The target is a LytTR family transcriptional regulator from the Terrabacteria group.

Target sequence: MRTAIFMLETSDGKVYKSLITLERLESTLGDSFLKVHRSRLVSVMAIHDITDKVNLNNGERLGYVARRKKELTAALAEKRARLIGTLDSETPPMPDDELHAQYRCFDALPIAFTDIEMVLDEDKNAVDWIFRYANPALAWLEKVPLHELLGRSFRSVFPNMDSKWLKSYERAALYGETLELIDHSPEIDTYLKIICFPTQPGHCGCLLFDIAEMKFAEDSGDAHNAKLRYFARMLAKLL

Starting binder sequence: MRWRRISRAEFQRALALFRELGRENGFGPDDEDLVALAIRAFLRVLGSDEDEDFPEAFERVLRELLREYRRRR

Predicted complex (target, then binder):
């Protein structure tokens, strides 16, 4: 997948044809880009870290002038902080009791849902997350009692953290992306589809689907699986 | 598949619309069919390539699904 490098087109009339004007796009994306080379702007959201190369989330590694490492690292951290602050200013954080009330409709939902808060280090990199809301379907899926998840960090409950999940949640929670993840979960030995999206400052919501279970739920006789079959049918047209 | 961007404010507005439409149509707040339709509408709009305002698109799609749901009853 190509890196999301936004080159502002000045000479070739390839206008971003959406509802966003070129002028509005430039004002919105000003803090979203780091100039790693004279002719190259790279989206801050696309950068994993800066080592001997600028390493992108998609695996690309971009060269830069070695003496600029300290400058680029500081600029990246500064731009990340400003970007997060800008995005967070749009919505005030919600108290925990209001958060649970907001998600009450998910308590009986047979599809796993959680709202997580990212835990950041000093450089504003995500290193963990906290389950601020989770429904019983999530507890069922993760094979962990609900009371052992709520208010707890991922690392305090599970022995191993997969960096691709962490980075994806970071992109949704901090940078406002909506992402789809499909991967095998070794902890529960199944394929999950996860849709994550921003919910409030530092938080993302995650809908988790056990793809295999949803496809084969029709053979079960219990009420939970009957509800799961209904949702599988409803969602199959979208998935 | 590419998902459109949704702001935090747009998400909160969609939740409010969900509750309002549920009440307008006589659903309890935890009605499983209402929740299923809301999730379907939410994902349909997230997966669309339209630039329409997210809460407006969500309301339109959910109203369509609710009308279809009643017709099948």
């Amino acid at each position: 997948m190509r890196t999301a490098i936004f080159m502002l087109e000045t000479s070739d009339g390839k206008v971003y044809k959406s509802l966003i004007t070129l002028e509005r796009l430039e004002s919105t994306l000003g803090d979203s880009f780091l100039k790693v080379h004279r002719s190259r702007l790279v989206s801050v959201m696309a950068i994993h870290d800066i080592t001997d190369k600028v390493n992108l989330n998609n695996g690309e590694r971009l060269g830069y002038v070695a003496r600029r490492k300290k400058e680029l690292t500081a600029a990246l951290a500064e731009k990340r902080a400003r970007l997060i602050g800008t995005l967070d200013s749009e919505t005030p954080p919600m108290p925990d009791d209001e958060l649970h009330a907001q998600y009450r409709c998910f308590d009986a939902l047979p599809i796993a849902f959680t709202d997580i808060e990212m835990v950041l280090d000093e450089d504003k990199n995500a290193v963990d997350w906290i389950f601020r809301y989770a429904n019983p379907a999530l507890a069922w899926l993760e094979k962990v009692p609900l009371h052992e998840l709520l208010g707890r960090s991922f690392r305090s409950v599970f022995p191993n953290m997969d960096s691709k999940w962490l980075k994806s949640y970071e992109r949704a929670a901090l940078y406002g992306e909506t992402l789809e993840l499909i991967d095998h979960s070794p902890e529960i030995d199944t394929y999950l589809k996860i849709i994550c999206f921003p919910t409030q400052p530092g938080h993302c919501g995650c809908l988790l689907f056990d793809i295999a279970e949803m496809k084969f739920a029709e053979d079960s006789g219990d009420a939970h699986n009957a509800k799961l079959r209904y949702f599988a049918r409803m969602l199959a047209k979208l998935l | 598949m590419r998902w459109r961007r949704i702001s935090r404010a747009e998400f909160q507005r969609a939740l409010a619309l969900f509750r309002e439409l549920g009440r307008e149509n006589g659903f309890g707040p935890d009605d499983e069919d209402l929740v299923a339709l809301a999730i379907r509408a939410f994902l349909r709009v997230l997966g669309s390539d339209e630039d329409e305002d997210f809460p407006e698109a969500f309301e339109r799609v959910l109203r369509e699904l609710l009308r279809e749901y009643r017709r099948r009853r």

All structures and effects on binding are computed estimates, and none has been tested by experiment.

Q: What do F11L, R40Q and L43H do to the starting binder?

A: Together they are predicted to destabilize the complex greatly. Binder F11 in helix 1 originally rests on target Y103, F197 and T199. In helix 2, R40 meets target M234, and L43 meets target I195 and L235. Shrinking one hydrophobic side chain and making another polar may undermine this packing. The starting design remains the running best.

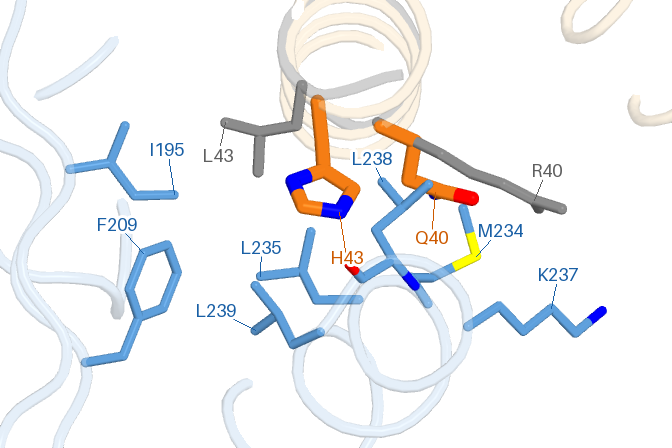
L43H and R40Q near target I195, M234 and L235, with old side chains gray, new ones orange and target residues blue. Here and below, any dashes link polar atoms that lie close in one sampled model; some don't hold up in repeat predictions, and the text doesn't count them.

Q: How does a candidate with A36L, F42Y and E52I fare?

A: It is far less likely to bind, by the model, and is dropped. Binder A36 lies against target Y230 and F231, and F42 against target F197, while the binder's loop residue E52 has no stable partner. Tyrosine may bring an unwelcome hydroxyl to a nonpolar contact, but the substitutions cannot be separated here.

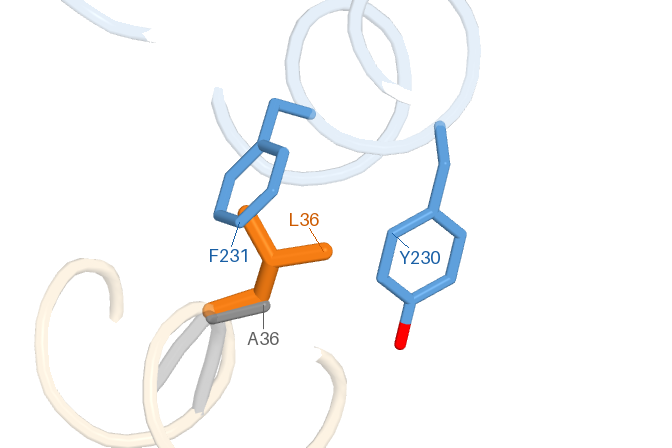
A36L beside target Y230 and F231.

Q: What happens when D30E is paired with A36L?

A: The pair is computed to be highly favorable and becomes the running best. In a binder loop, D30 only grazes target R104 and C105, whereas the longer E30 lies against both and forms a salt bridge with R104. Binder L36 offers more hydrophobic surface than alanine and meets target L109 and F231. Either substitution could supply the gain, and leucine alone is unlikely to explain the previous loss.

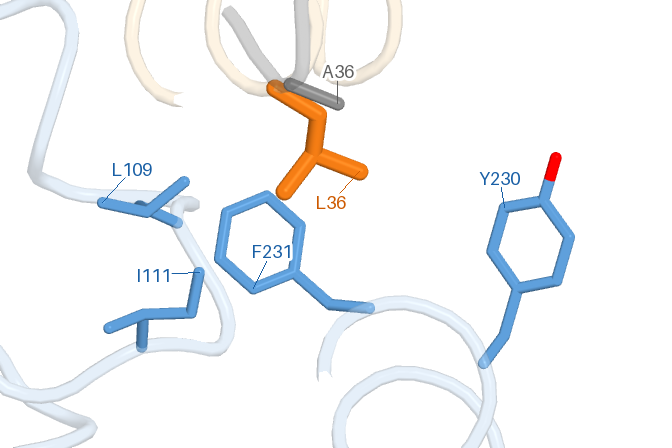
A36L among target L109, I111, Y230 and F231.

Q: With E30 and L36 in the binder, what do M1S and R19I do?

A: They are predicted to destabilize the complex severely and are not kept. Binder M1 only brushes target E180 and L238, while R19 in helix 1 contacts target Q102 and hydrogen-bonds to its backbone. Isoleucine may suit that polar spot poorly, though the candidate has no reliable bound structure to confirm this.

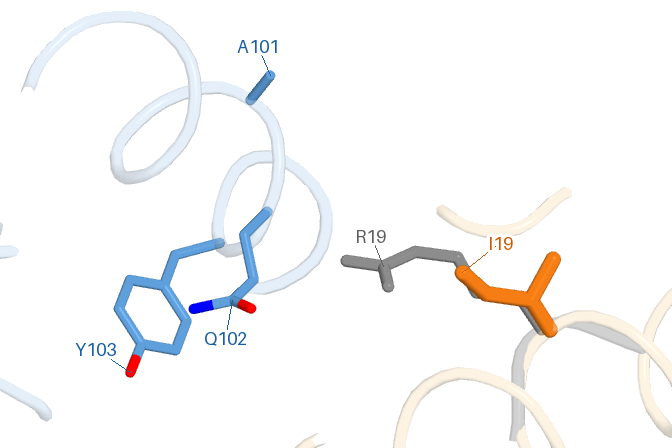
R19I near target A101, Q102 and Y103.

Q: What is the effect of W3F, E32Y and F42D?

A: The model makes binding far less likely, so the running best stands. Binder W3, in the opening loop, covers target T178, E180 and I195, and E32 pairs with target K227. F42D puts a charge where a ring met target F197, a plausible cause, although the other substitutions may contribute.

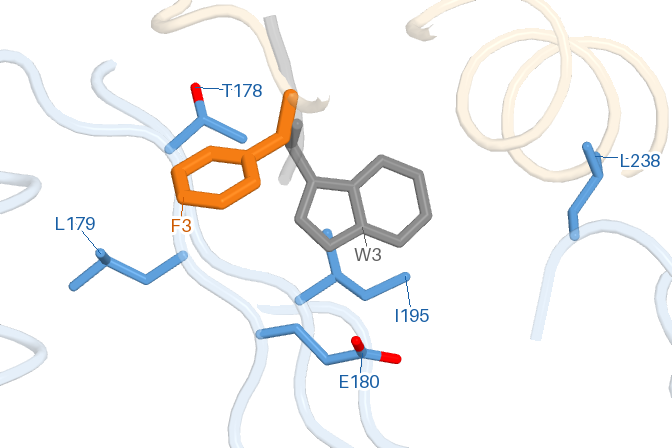
W3F beside target T178, E180 and I195.

Q: How do L15R, R40K and R44M change the prediction?

A: The combination is computed to be very unfavorable and is set aside. Binder L15 sits against target Q102 and R40 against target M234, while R44 scarcely reaches target L238. A long, charged replacement for leucine may disturb the seating of helix 1, but its effect is not isolated.

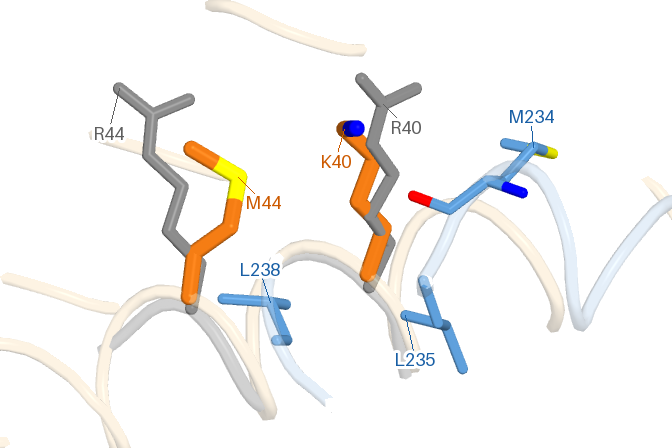
R40K and R44M near target M234, L235 and L238.

Q: What follows from the aromatic substitutions F11W and F42Y?

A: A large destabilization is predicted, and both phenylalanines stay. Binder F11 and F42 approach target F197 from different helices. That shared site may lack room for a larger ring or an added hydroxyl, so remaining aromatic need not preserve the fit.

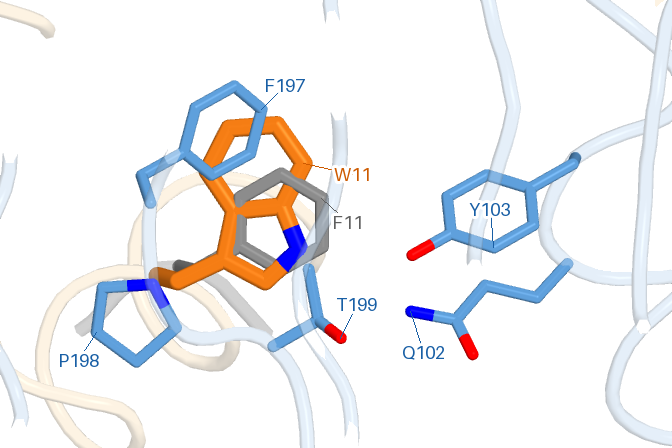
F11W among target Y103, F197 and T199.

Q: How does a candidate carrying R8E and R19N compare with the running best?

A: By the model it is much less likely to bind, and it is discarded. Binder R8 in helix 1 forms a salt bridge with target D88 and hydrogen bonds to the backbone of target L87 and A173. Glutamate could be repelled by that aspartate. The shorter binder N19 may also fit differently against target Q102.

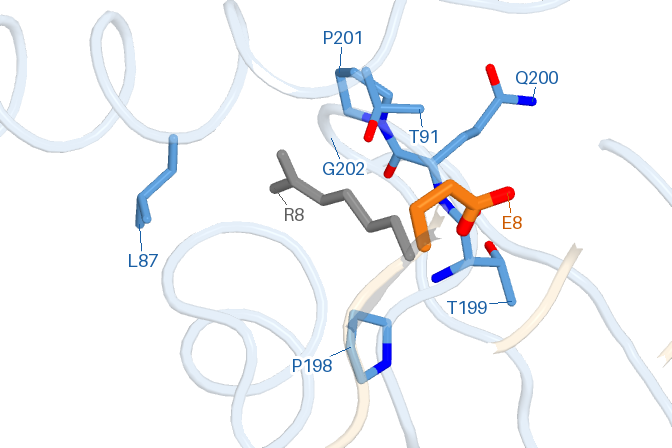
R8E near target L87, T91 and P198 through P201.

Q: What if histidine enters at two positions, as R19H and F42H?

A: This is computed to be strongly unfavorable, leaving the running best unchanged. Binder R19 contacts target Q102, and F42 contacts target F197. Histidine keeps a ring at position 42, but a smaller, more polar one, which probably makes a poorer partner for phenylalanine. R19H may share responsibility.

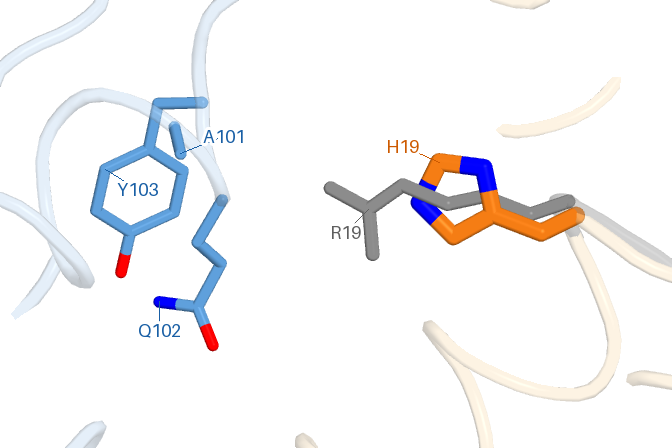
R19H beside target A101, Q102 and Y103.

Q: What do E32M and L43V, both in helix 2, bring?

A: They are predicted to destabilize the complex sharply and are left behind. Methionine cannot reproduce the salt bridge from binder E32 to target K227. Binder L43 reaches target I195 and L238 in the running best, and valine, being shorter and less suited to a helix, may fill that space poorly. The share of each is unknown.

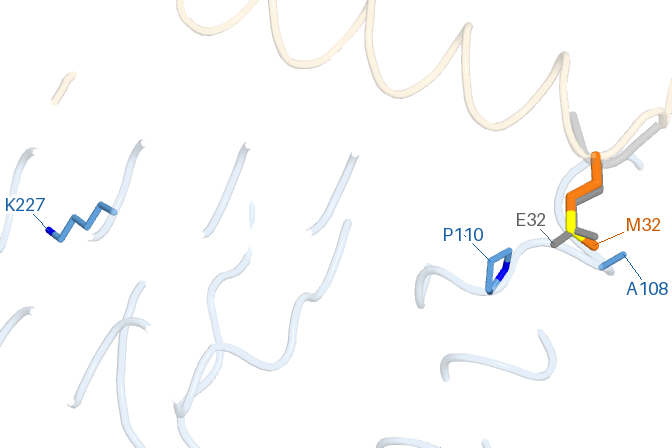
E32M near target A108, P110 and K227.

Q: How does the binder respond to R8A, F18I and R44E?

A: It is more likely to bind, by the model, and this candidate becomes the running best. Binder A8 still touches target P198, T199 and Q200 but gives up arginine's salt bridge and hydrogen bonds. Binder I18 loses the contact with target C105, E44 has no steady partner, and R19 loses its hydrogen bond to target Q102.

In exchange, binder R4 gains a backbone hydrogen bond to target T178, and E32 meets target A108. These contacts do not readily explain the gain, but they suggest that the lost polar bonds are dispensable.

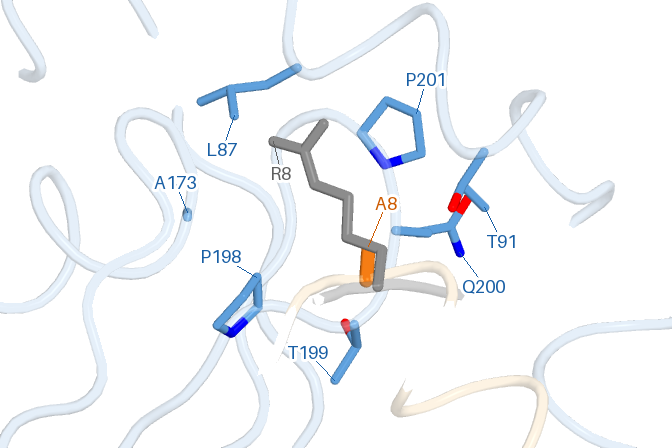
R8A beside target L87, A173, P198, T199 and Q200.

Q: With A8, I18 and E44 carried forward in the binder, what do Q12E and R19Y do?

A: The computed effect is heavily unfavorable, and neither is retained. Binder Q12 in helix 1 hydrogen-bonds to the backbone of target T199, while R19 now hardly meets target Q102. Glutamate has glutamine's shape but lacks its hydrogen-bond donor, which may account for some of the loss.

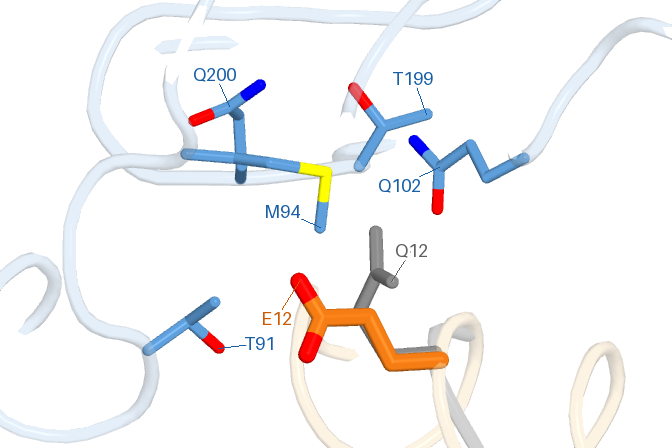
Q12E near target Q102, T199 and Q200.

Q: What comes of combining Q12T with L46N?

A: Binding becomes far less likely in the model, so the running best holds. Threonine may be too short to reach the backbone of target T199. Binder L46 in helix 2 leans on target T178, and asparagine would offer less nonpolar surface there. Either could matter.

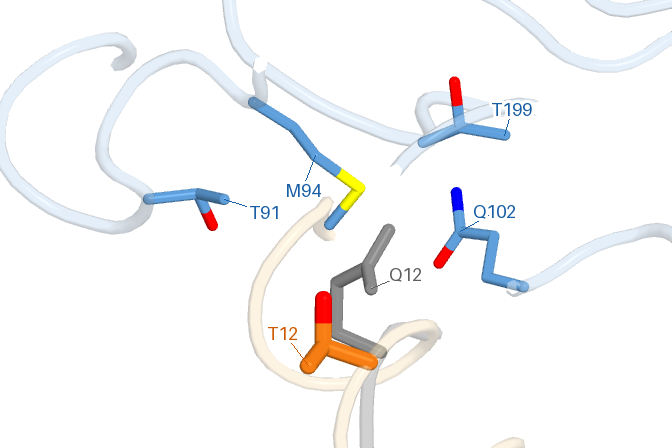
Q12T among target T91, M94, Q102 and T199.

Q: Where do I39L, L43Y and R72E leave the design?

A: The complex is predicted to be greatly destabilized, and the candidate is dropped. Binder I39 rests on target L109, and L43 lies just within reach of target I195, L207 and F209. Altered branching or a bulky tyrosine may fit this hydrophobic surface badly. Binder R72 in helix 3 has no lasting target contact, making it a less obvious cause.

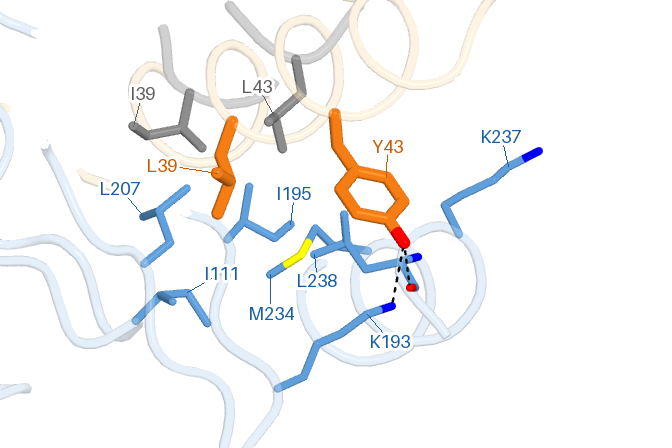
L43Y and I39L near target I111, I195, L207 and M234.

Q: What is the result of A8P, G28D and E32P?

A: These substitutions are predicted to stabilize the complex and are kept. Binder P8 retains alanine's contacts with target P198, T199 and Q200, and P32 stays against target A108. Binder loop position 28 has no steady contact before or after, while I39 gains one with target L207. Prolines near the starts of helices may help hold the bound shape, though the contacts alone explain little.

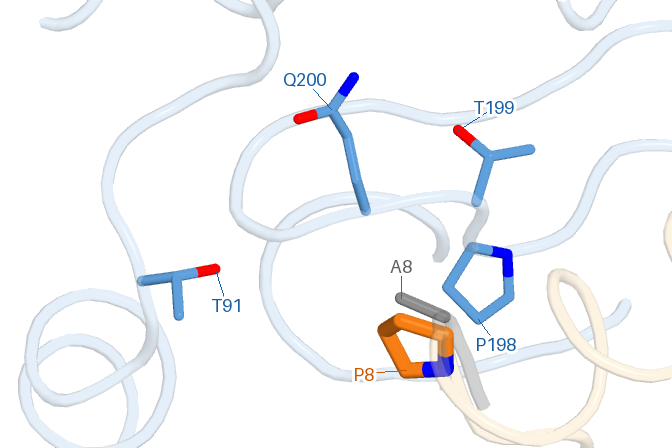
A8P beside target T91, P198, T199 and Q200.

The overall best design carries R8P, F18I, G28D, D30E, E32P, A36L and R44E, and by the model it is far more likely to bind than the start.

Final binder sequence: MRWRRISPAEFQRALALIRELGRENGFDPEDPDLVLLAIRAFLEVLGSDEDEDFPEAFERVLRELLREYRRRR

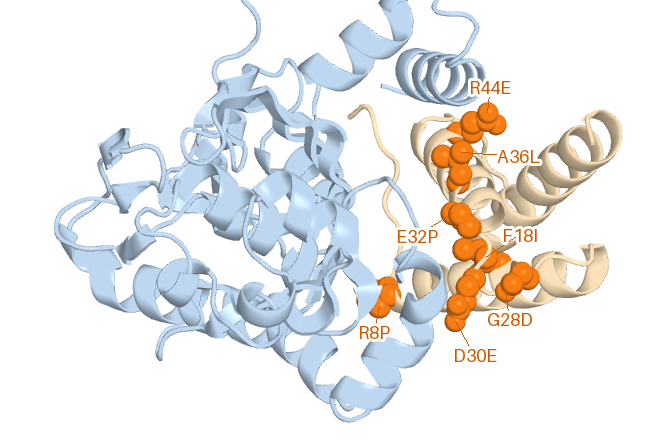
The whole final complex, with the target pale blue, the binder pale orange and side chains that differ from the start as orange spheres.

The predictions favor a binder with a closely fitted hydrophobic center. Phenylalanines at 11 and 42 meet target F197, and L15 lies against target Q102, Y103 and F106. Along binder helix 2, aliphatic V35, L36 and I39 cover the patch around target L109, I111 and F231, while L43 and L46 meet target I195 and T178.

Around that center, the favored binder lays W3 across target T178, E180 and I195, hydrogen-bonds Q12 to the backbone of target T199, and extends E30 to target R104. Binder R2 and D33 add salt bridges to target E180 and K227, respectively. Compact prolines suit binder positions 8 and 32, where a charge appears unnecessary.

The predictions argue against more polar residues at binder positions 42, 43 and 46, resizing F11 or L43, and replacing Q12. Every candidate that replaces binder R19 also fares poorly, for reasons its contacts leave unclear. Because the substitutions come in groups, these preferences for individual positions remain inferences.